The target is the transcriptional regulator MraZ from unclassified Elusimicrobiota.

Target sequence: MSETPNFVGAYFYALDAKNRLAIPSKIRFAIKNPREMVLSCGLEGCLNLYQSDSWKKIGDKLDSMALKDKSAHRAFKRMLFASASEVEFDDEGRILVPQALAAYADLKREAAIIGVGEKIEVWAKHRWAQYEKKQRGAFAKYASHLEI

Starting minibinder sequence: SKEEAELEAQKEMVKQGKNFEEFFRIMFKQKGGENSEDFKEMMEDFKEFQAAIRKLEAEIEEEEKKQ

Folding the sequences together gives this model.
């Protein structure tokens, strides 16, 4: 029986000197296959952390979407997969963030780890603070339309 | 509508493609000076990818003018 993960919450941890980042135990507990995680570039300069099953779904979705220009589709898929990195949790529940991905996300020390349903987002804390601040007005507007 | 959903998906692909451009720019800078055949092939693939993203951007712009 396959279950889709439902990651939630916001947590604030620090990378160590070797670019290792602890993932909260509550989030790790929801992961089905912790030995097969994928870390990739996210929107707004964050990182996305997926289970391999969820990552496969993204690849499958991409295969089904880009039908007009096969050369552009092939190039996009190649770059998507080339930028991703397989990561594993160590015995202390940490992942090693590859240097290029850490630089892309400006992950130096402080990180925000955000559960967003089927994926985990990893942000530099200052980027998360900026994003959250900009979105407060938009959230209030959407919440009133959704009656929450 | 279906057309609006497709346009938004294309815009998302362009956004993600620009993230990949930034990532690879960083990676190539860190690997600067490498002359292996594999590295040269990756740089050529990256240039093809950049051209594809620019073409997709242009197509999005044309579609928006029709609306």
């Amino acid at each position: 029986m396959s279950e889709t993960p439902n990651f939630v919450g916001a947590y604030f941890y620090a990378l160590d000197a070797k670019n290792r980042l602890a993932i909260p135990s509550k989030i790790r507990f929801a992961i089905k296959n912790p030995r097969e995680m994928v870390l990739s570039c996210g929107l707004e300069g964050c990182l996305n952390l997926y289970q391999s099953d969820s990552w496969k779904k993204i690849g499958d979705k991409l295969d089904s979407m880009a039908l007009k220009d096969k050369s552009a589709h092939r190039a996009f898929k190649r770059m998507l997969f080339a930028s991703a990195s397989e990561v594993e949790f160590d015995d202390e529940g940490r992942i090693l963030v590859p240097q290029a991905l850490a630089a892309y996300a400006d992950l130096k020390r402080e990180a925000a780890i955000i559960g967003v349903g089927e994926k985990i987002e990893v942000w530099a804390k200052h980027r998360w603070a900026q994003y959250e601040k900009k979105q407060r007005g938009a959230f209030a507007k959407y919440a009133s339309h959704l009656e929450i | 509508s279906k057309e609006e959903a497709e346009l938004e998906a294309q815009k998302e692909m362009v956004k993600q493609g620009k993230n990949f451009e930034e990532f690879f720019r960083i990676m190539f800078k860190q690997k600067g000076g490498e002359n292996s055949e594999d590295f040269k092939e990756m740089m050529e693939d990256f240039k093809e990818f950049q051209a594809a993203i620019r073409k997709l951007e242009a197509e999005i712009e044309e579609e928006e003018k029709k609306q």

Every structure and binding outcome described here is predicted by computation rather than measured.

Q: The starting binder is our first template, the design each mutant is built from and compared with. How do alanine in place of its Gln30 and methionine in place of its Ala52 alter the interaction?

A: The predicted interaction is about the same, so the template stays. Met52 rests on target Ala72 just as alanine did, while Ala30 gives up a faint contact around target Ala100. Binder Gln16 and Phe20 also lose touch with target Cys41.

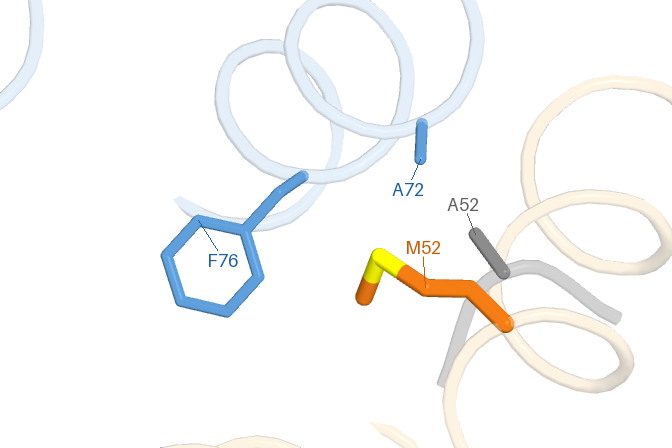
Methionine in place of binder Ala52 near target Ala72 and Phe76, with the old side chain gray, the new one orange and target residues blue. Each close-up shows one of several predicted models, with close polar atoms joined by dashes; the description keeps to bonds found in a majority of the models.

Q: Which way does affinity move with phenylalanine in place of binder Ile26 and isoleucine in place of Phe46?

A: Downward, in the prediction. Ile26 sits against target Ala103 and Tyr104, and Phe46 grazes target Met79. The mutant has no reliable pose, so crowding by the new ring at 26 is only a guess.

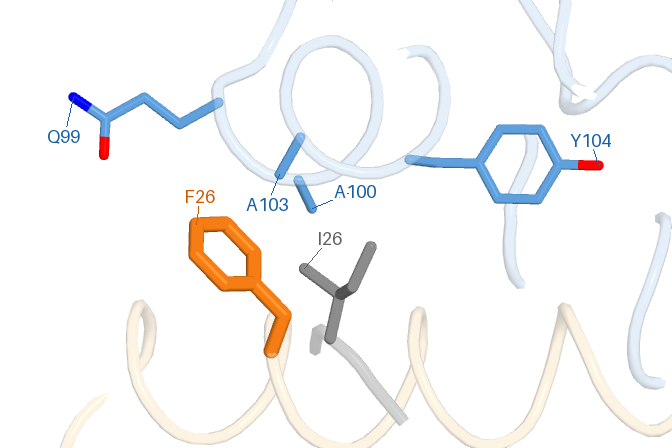
Phenylalanine in place of binder Ile26, near target Ala103 and Tyr104.

Q: If we put asparagine in place of binder Ile26 and tyrosine in place of Met27, do we lose affinity?

A: Yes, predicted affinity falls, and the binder's placement becomes uncertain. Polar asparagine may poorly replace isoleucine against target Ala103 and Tyr104. Tyrosine could also matter, adding bulk where Met27 only brushes target Ala100.

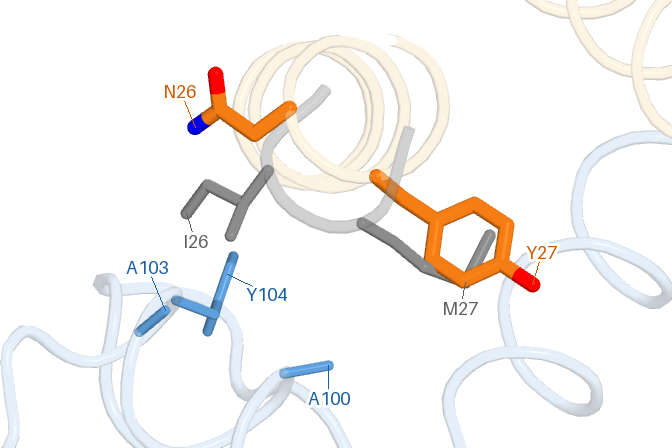
Asparagine and tyrosine in place of binder Ile26 and Met27, near target Ala100, Ala103 and Tyr104.

Q: Is binding diminished when the binder has isoleucine in place of Gln16, phenylalanine in place of Ile26, isoleucine in place of Phe46 and tryptophan in place of Lys55?

A: Yes, computed binding is diminished, and no dependable pose emerges. This mutant repeats an unfavorable pair of edits. It also removes the side chains that hydrogen-bond to the backbone of target Cys41 (Gln16) and form a salt bridge with target Asp69 (Lys55).

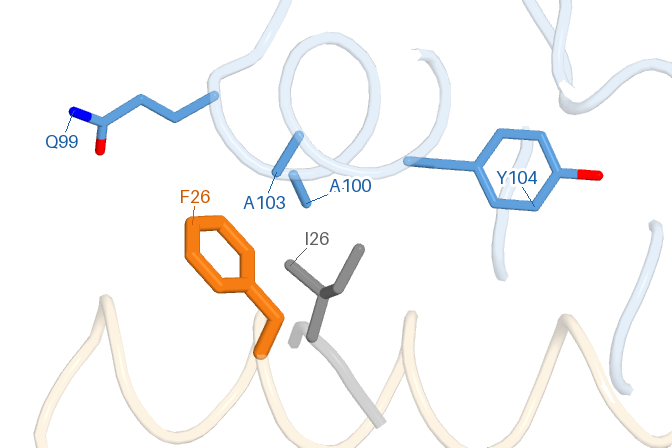
Phenylalanine in place of binder Ile26, beside target Gln99, Ala100, Ala103 and Tyr104.

Q: Would binding be unaffected by valine in place of binder Glu12, lysine in place of Gln16, phenylalanine in place of Glu22 and alanine in place of Lys55?

A: No, binding is expected to drop. In the template, Glu12 skims target Leu43, Gln16 meets target Cys41 and Phe76, and Glu22 leans on target Tyr104. Alanine cannot keep the salt bridge to target Asp69, but without a trustworthy pose no single edit can be blamed.

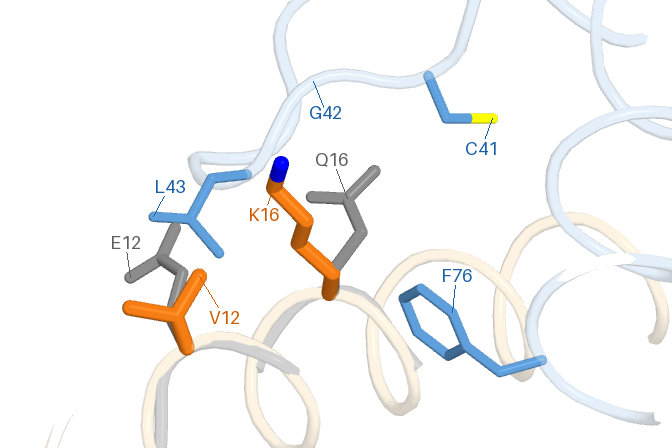
Lysine and valine in place of binder Gln16 and Glu12, near target Cys41, Leu43 and Phe76.

Q: How do leucine in place of binder Phe20 and lysine in place of Glu22 alter the interaction?

A: The predicted interaction is greatly enhanced, and this mutant becomes the template. Phe20 touched target Cys41, Phe76, Met79 and Leu80, whereas Leu20 keeps Phe76 and Leu80. Lys22 lies on target Tyr104 as glutamate did, and binder Met27 and Gln30 now settle onto target Ala100. A smaller hydrophobic residue at 20 may let the first helix seat better, though the charge reversal at 22 could contribute too.

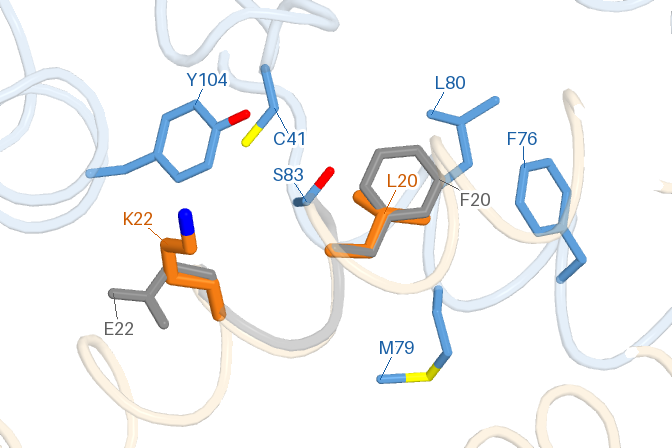
Leucine and lysine in place of binder Phe20 and Glu22, near target Phe76, Leu80 and Tyr104.

Q: Where does affinity go with histidine in place of binder Phe23 and aspartate in place of Glu48?

A: Sharply downward in the modelling, with no convincing pose. Phe23 occupies a largely hydrophobic pocket formed by target Cys41, Ser83, Ala100, Leu101 and Tyr104, while Glu48 only skirts the target. The smaller, more polar histidine ring is therefore the likelier cause.

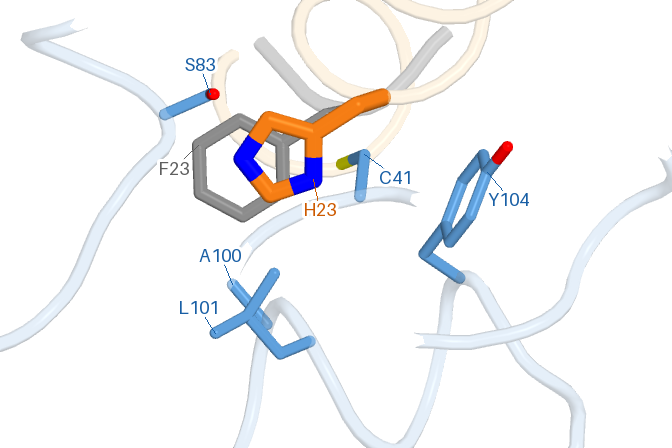
Histidine in place of binder Phe23, among target Cys41, Ser83, Ala100, Leu101 and Tyr104.

Q: Do we lose affinity with alanine in place of binder Gly17 and tryptophan in place of Phe23?

A: Yes, predicted affinity falls steeply, and the pose is unresolved. Tryptophan may be too large for the pocket that holds Phe23. Alanine also adds a methyl group where Gly17 passes close to target Phe76, so either edit could cause crowding.

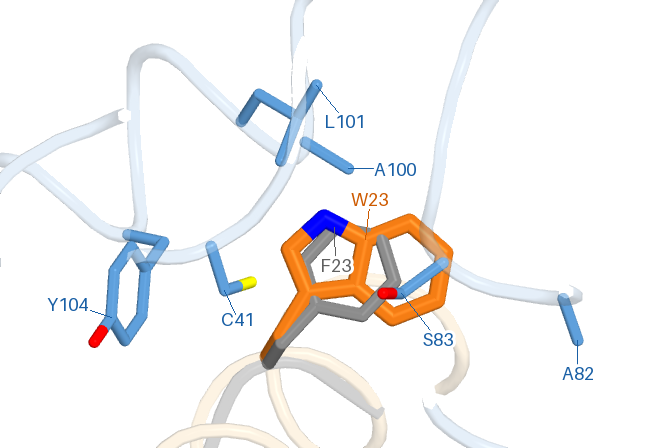
Tryptophan in place of binder Phe23, among target Cys41, Ser83, Leu101 and Tyr104.

Q: Is binding diminished when the binder's second helix has asparagine in place of Asp45, aspartate in place of Glu48, leucine in place of Phe49 and threonine in place of Leu56?

A: No, computed binding is enhanced, and these edits all enter the template. Asn45 forfeits the salt bridge to target Arg78 but still lies against it and reaches target Met79. Leu49 keeps target Phe76 and Met79 while releasing Ala75. Asp48 remains peripheral, Thr56 makes a glancing contact with target Ala72 and Phe76, and binder Lys22 comes near the similarly charged target Arg127. These contacts do not clearly explain the gain, but the Arg78 salt bridge appears dispensable.

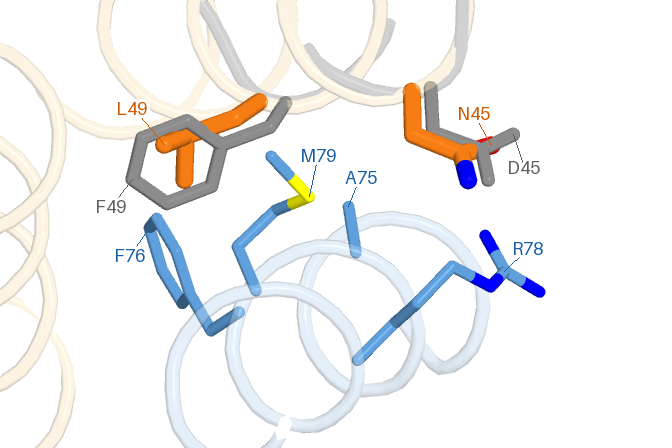
Leucine and asparagine in place of binder Phe49 and Asp45, near target Phe76, Arg78 and Met79.

Q: Is it true that leucine in place of binder Met13 and leucine in place of Phe23 would leave binding unaffected?

A: No, predicted binding drops greatly. Leu13 keeps target Phe76 and adds Leu67, and Leu23 touches the same pocket residues as phenylalanine. The contacts alone do not account for the loss, although leucine may fill the pocket less completely than a flat ring.

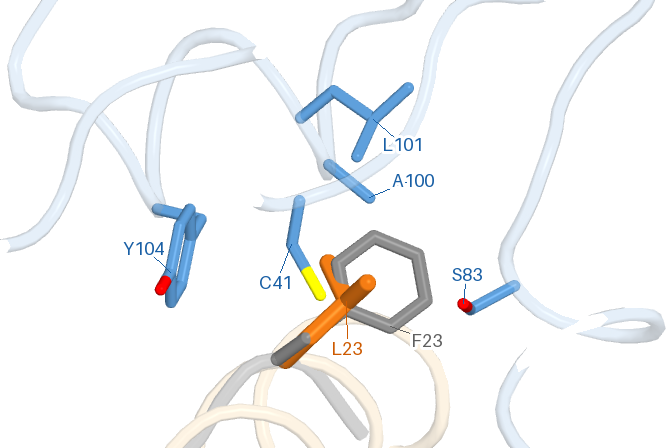
Leucine in place of binder Phe23, among target Cys41, Ser83, Ala100, Leu101 and Tyr104.

Q: How do leucine in place of binder Phe23 and phenylalanine in place of Leu49 alter the interaction?

A: The modelled interaction is much diminished. Leu23 again reaches the same pocket residues. The restored Phe49 regains target Ala75, while binder Leu20 and Asn45 lose their contacts with target Met79. Leu23 is the edit shared with the previous mutant, which strengthens the suspicion against it.

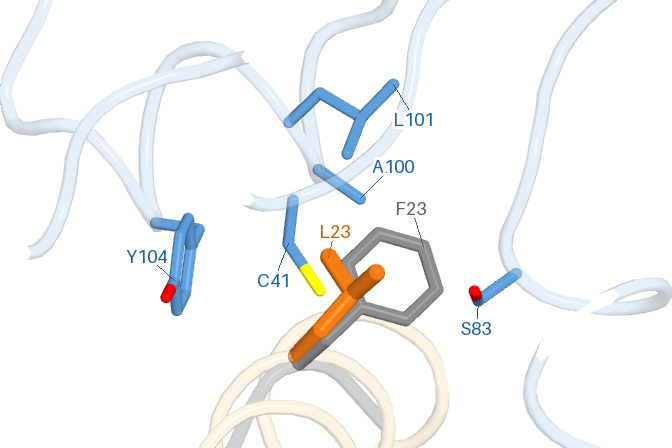
Leucine in place of binder Phe23, with target Cys41, Leu101 and Tyr104 nearby.

Q: Which direction does affinity take with leucine in place of binder Phe23, tyrosine in place of Phe24, leucine in place of Gln30 and tyrosine in place of Leu49?

A: Far downward, by prediction. Leu23 loses target Ser83, and Tyr24 gains a hydrogen bond to the backbone of target Met79 but leaves Ala82. Leu30 adds target Gln99 and Tyr49 adds target Ala75, while binder Asn45 and Lys55 lose their respective links to target Arg78 and Asp69. The new contacts apparently cannot offset the losses.

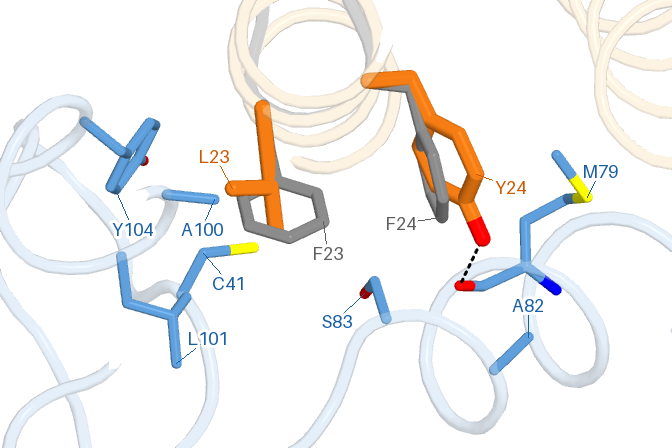
Leucine and tyrosine in place of binder Phe23 and Phe24, near target Met79, Ser83 and Tyr104.

Q: If we put proline in place of binder Glu6, serine in place of Ala9, isoleucine in place of Phe23 and arginine in place of Phe24, do we lose affinity?

A: Yes, a large loss is predicted, with no credible pose. Glu6 and Ala9 only graze the target loop around Leu67, though proline can disrupt a helix. Probably more serious, Phe23 loses its ring, and a charged side chain replaces the ring of Phe24 that covers target Met79, Ala82 and Ser83.

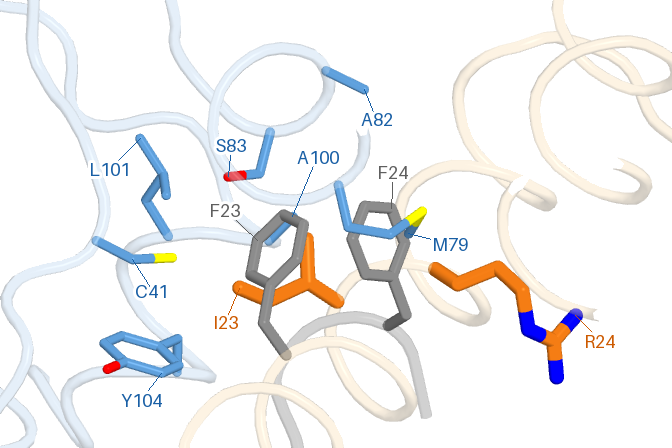
Isoleucine and arginine in place of binder Phe23 and Phe24, near target Met79, Ala82, Ser83 and Tyr104.

Q: Is binding diminished with valine in place of binder Ala9, glutamine in place of Lys15, isoleucine in place of Phe24 and leucine in place of Asp48?

A: Yes, computed binding is greatly diminished, and the mutant cannot be placed with confidence. Of the replaced residues, only Phe24 has substantial target contact. Isoleucine may cover target Met79 and Ala82 less well, although this mutant does not isolate that effect.

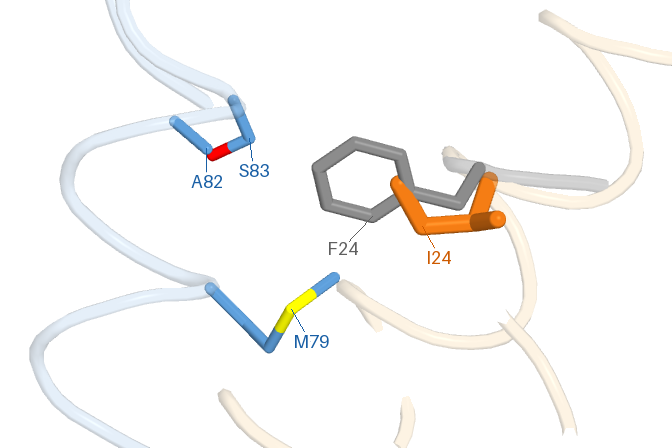
Isoleucine in place of binder Phe24, near target Met79, Ala82 and Ser83.

Q: Would leucine in place of binder Gln16 and threonine in place of Asn19 leave binding unaffected?

A: No, predicted binding rises, and this mutant becomes the template. Gln16 had come to rest on target Leu43, whereas Leu16 reaches target Leu80. Thr19 takes up Leu43 while keeping target Tyr104, and binder Met13 gains target Leu62. Together, the less polar side chains seem to suit this leucine-rich surface.

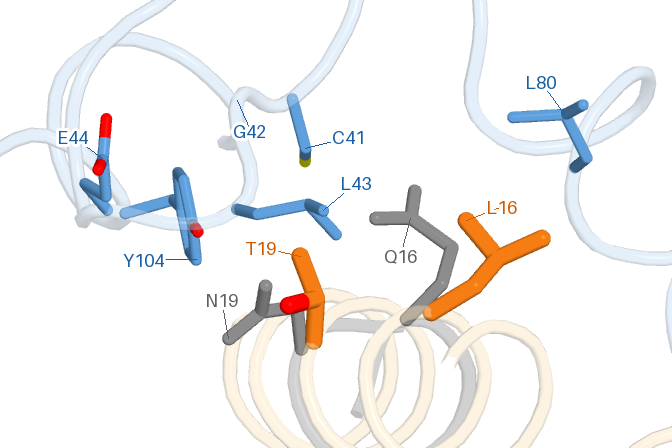
Threonine and leucine in place of binder Asn19 and Gln16, near target Leu43, Leu80 and Tyr104.

Q: How do lysine in place of binder Leu20, leucine in place of Phe23, isoleucine in place of Gln30 and aspartate in place of Ala52 alter the interaction?

A: The predicted interaction is severely diminished, leaving the pose in doubt. Besides removing the Phe23 ring, the edits put charges where Leu20 meets target Met79 and Leu80 and where Ala52 meets target Ala72 and Phe76. Burying charge against such nonpolar surfaces is usually costly.

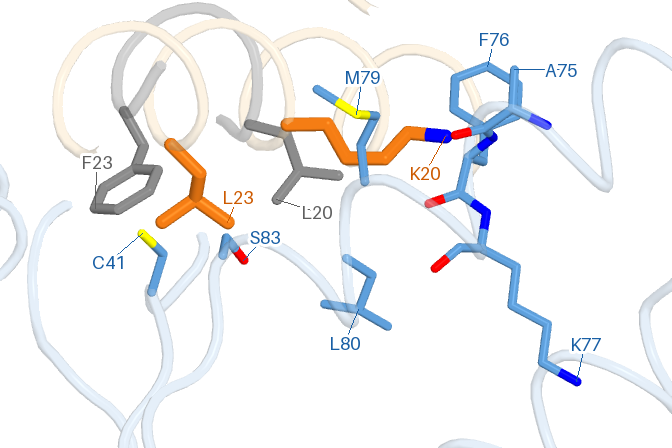
Leucine and lysine in place of binder Phe23 and Leu20, overlaid on the template's pose near target Cys41, Met79 and Leu80.

Q: Which way does affinity move with glutamine in place of binder Glu6, valine in place of Leu20, glutamine in place of Asp48 and tryptophan in place of Ile53?

A: Steeply downward in the prediction, without a reliable pose, so the template stays. Glu6 and Asp48 are peripheral. Valine may be too short to reach target Met79 and Leu80 as Leu20 does, and tryptophan may be too bulky where Ile53 meets target Phe76.

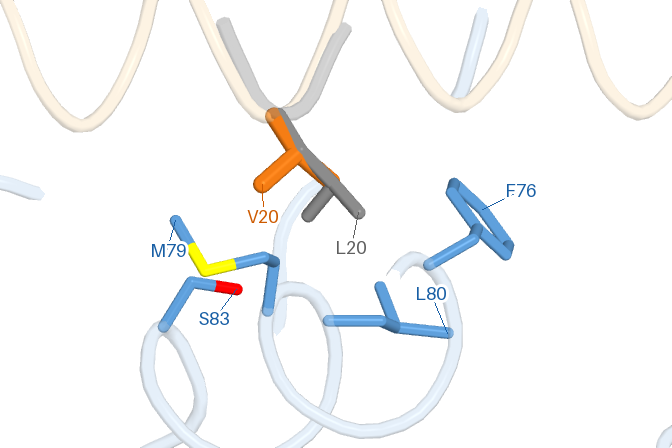
Valine in place of binder Leu20, near target Phe76, Met79 and Leu80.

The best design overall is the template carrying Leu16, Thr19, Leu20, Lys22, Asn45, Asp48, Leu49 and Thr56. It is predicted to bind far better than the starting binder, with a confidently modelled interface.

Final sequence: SKEEAELEAQKEMVKLGKTLEKFFRIMFKQKGGENSEDFKEMMENFKDLQAAIRKTEAEIEEEEKKQ

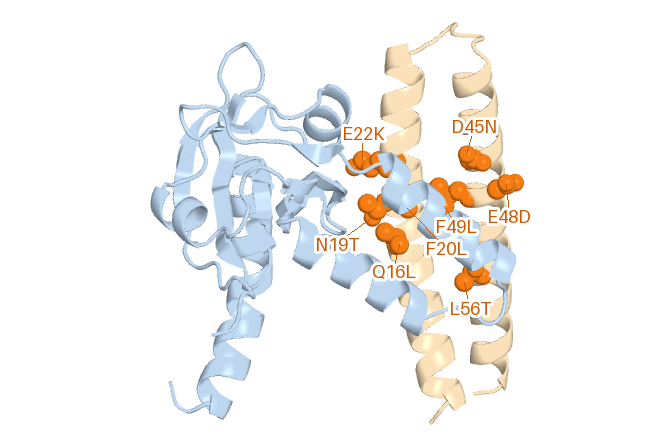
The final complex, with the target pale blue, the binder pale orange and side chains that differ from the start as orange spheres.

For this target, the predictions favor well-fitted hydrophobic side chains on both binder helices. Binder position 23 wants phenylalanine in the pocket of target Cys41, Ser83, Ala100, Leu101 and Tyr104: every mutant replacing it fares much worse, though each carries other edits. Binder Phe24 over target Met79 and Ala82, and Ile26 against target Ala103 and Tyr104, also look worth keeping.

Along target Phe76, Met79 and Leu80, the favored designs use leucine at binder positions 16, 20 and 49, supported by Met13, Ala52 and Ile53. At the rim, binder Thr19 and Lys22 lie against target Tyr104, and Lys55 pairs with target Asp69. The predictions argue against putting charge on the hydrophobic face, shrinking or enlarging Phe23, or assuming that an extra contact or hydrogen bond makes a better binder.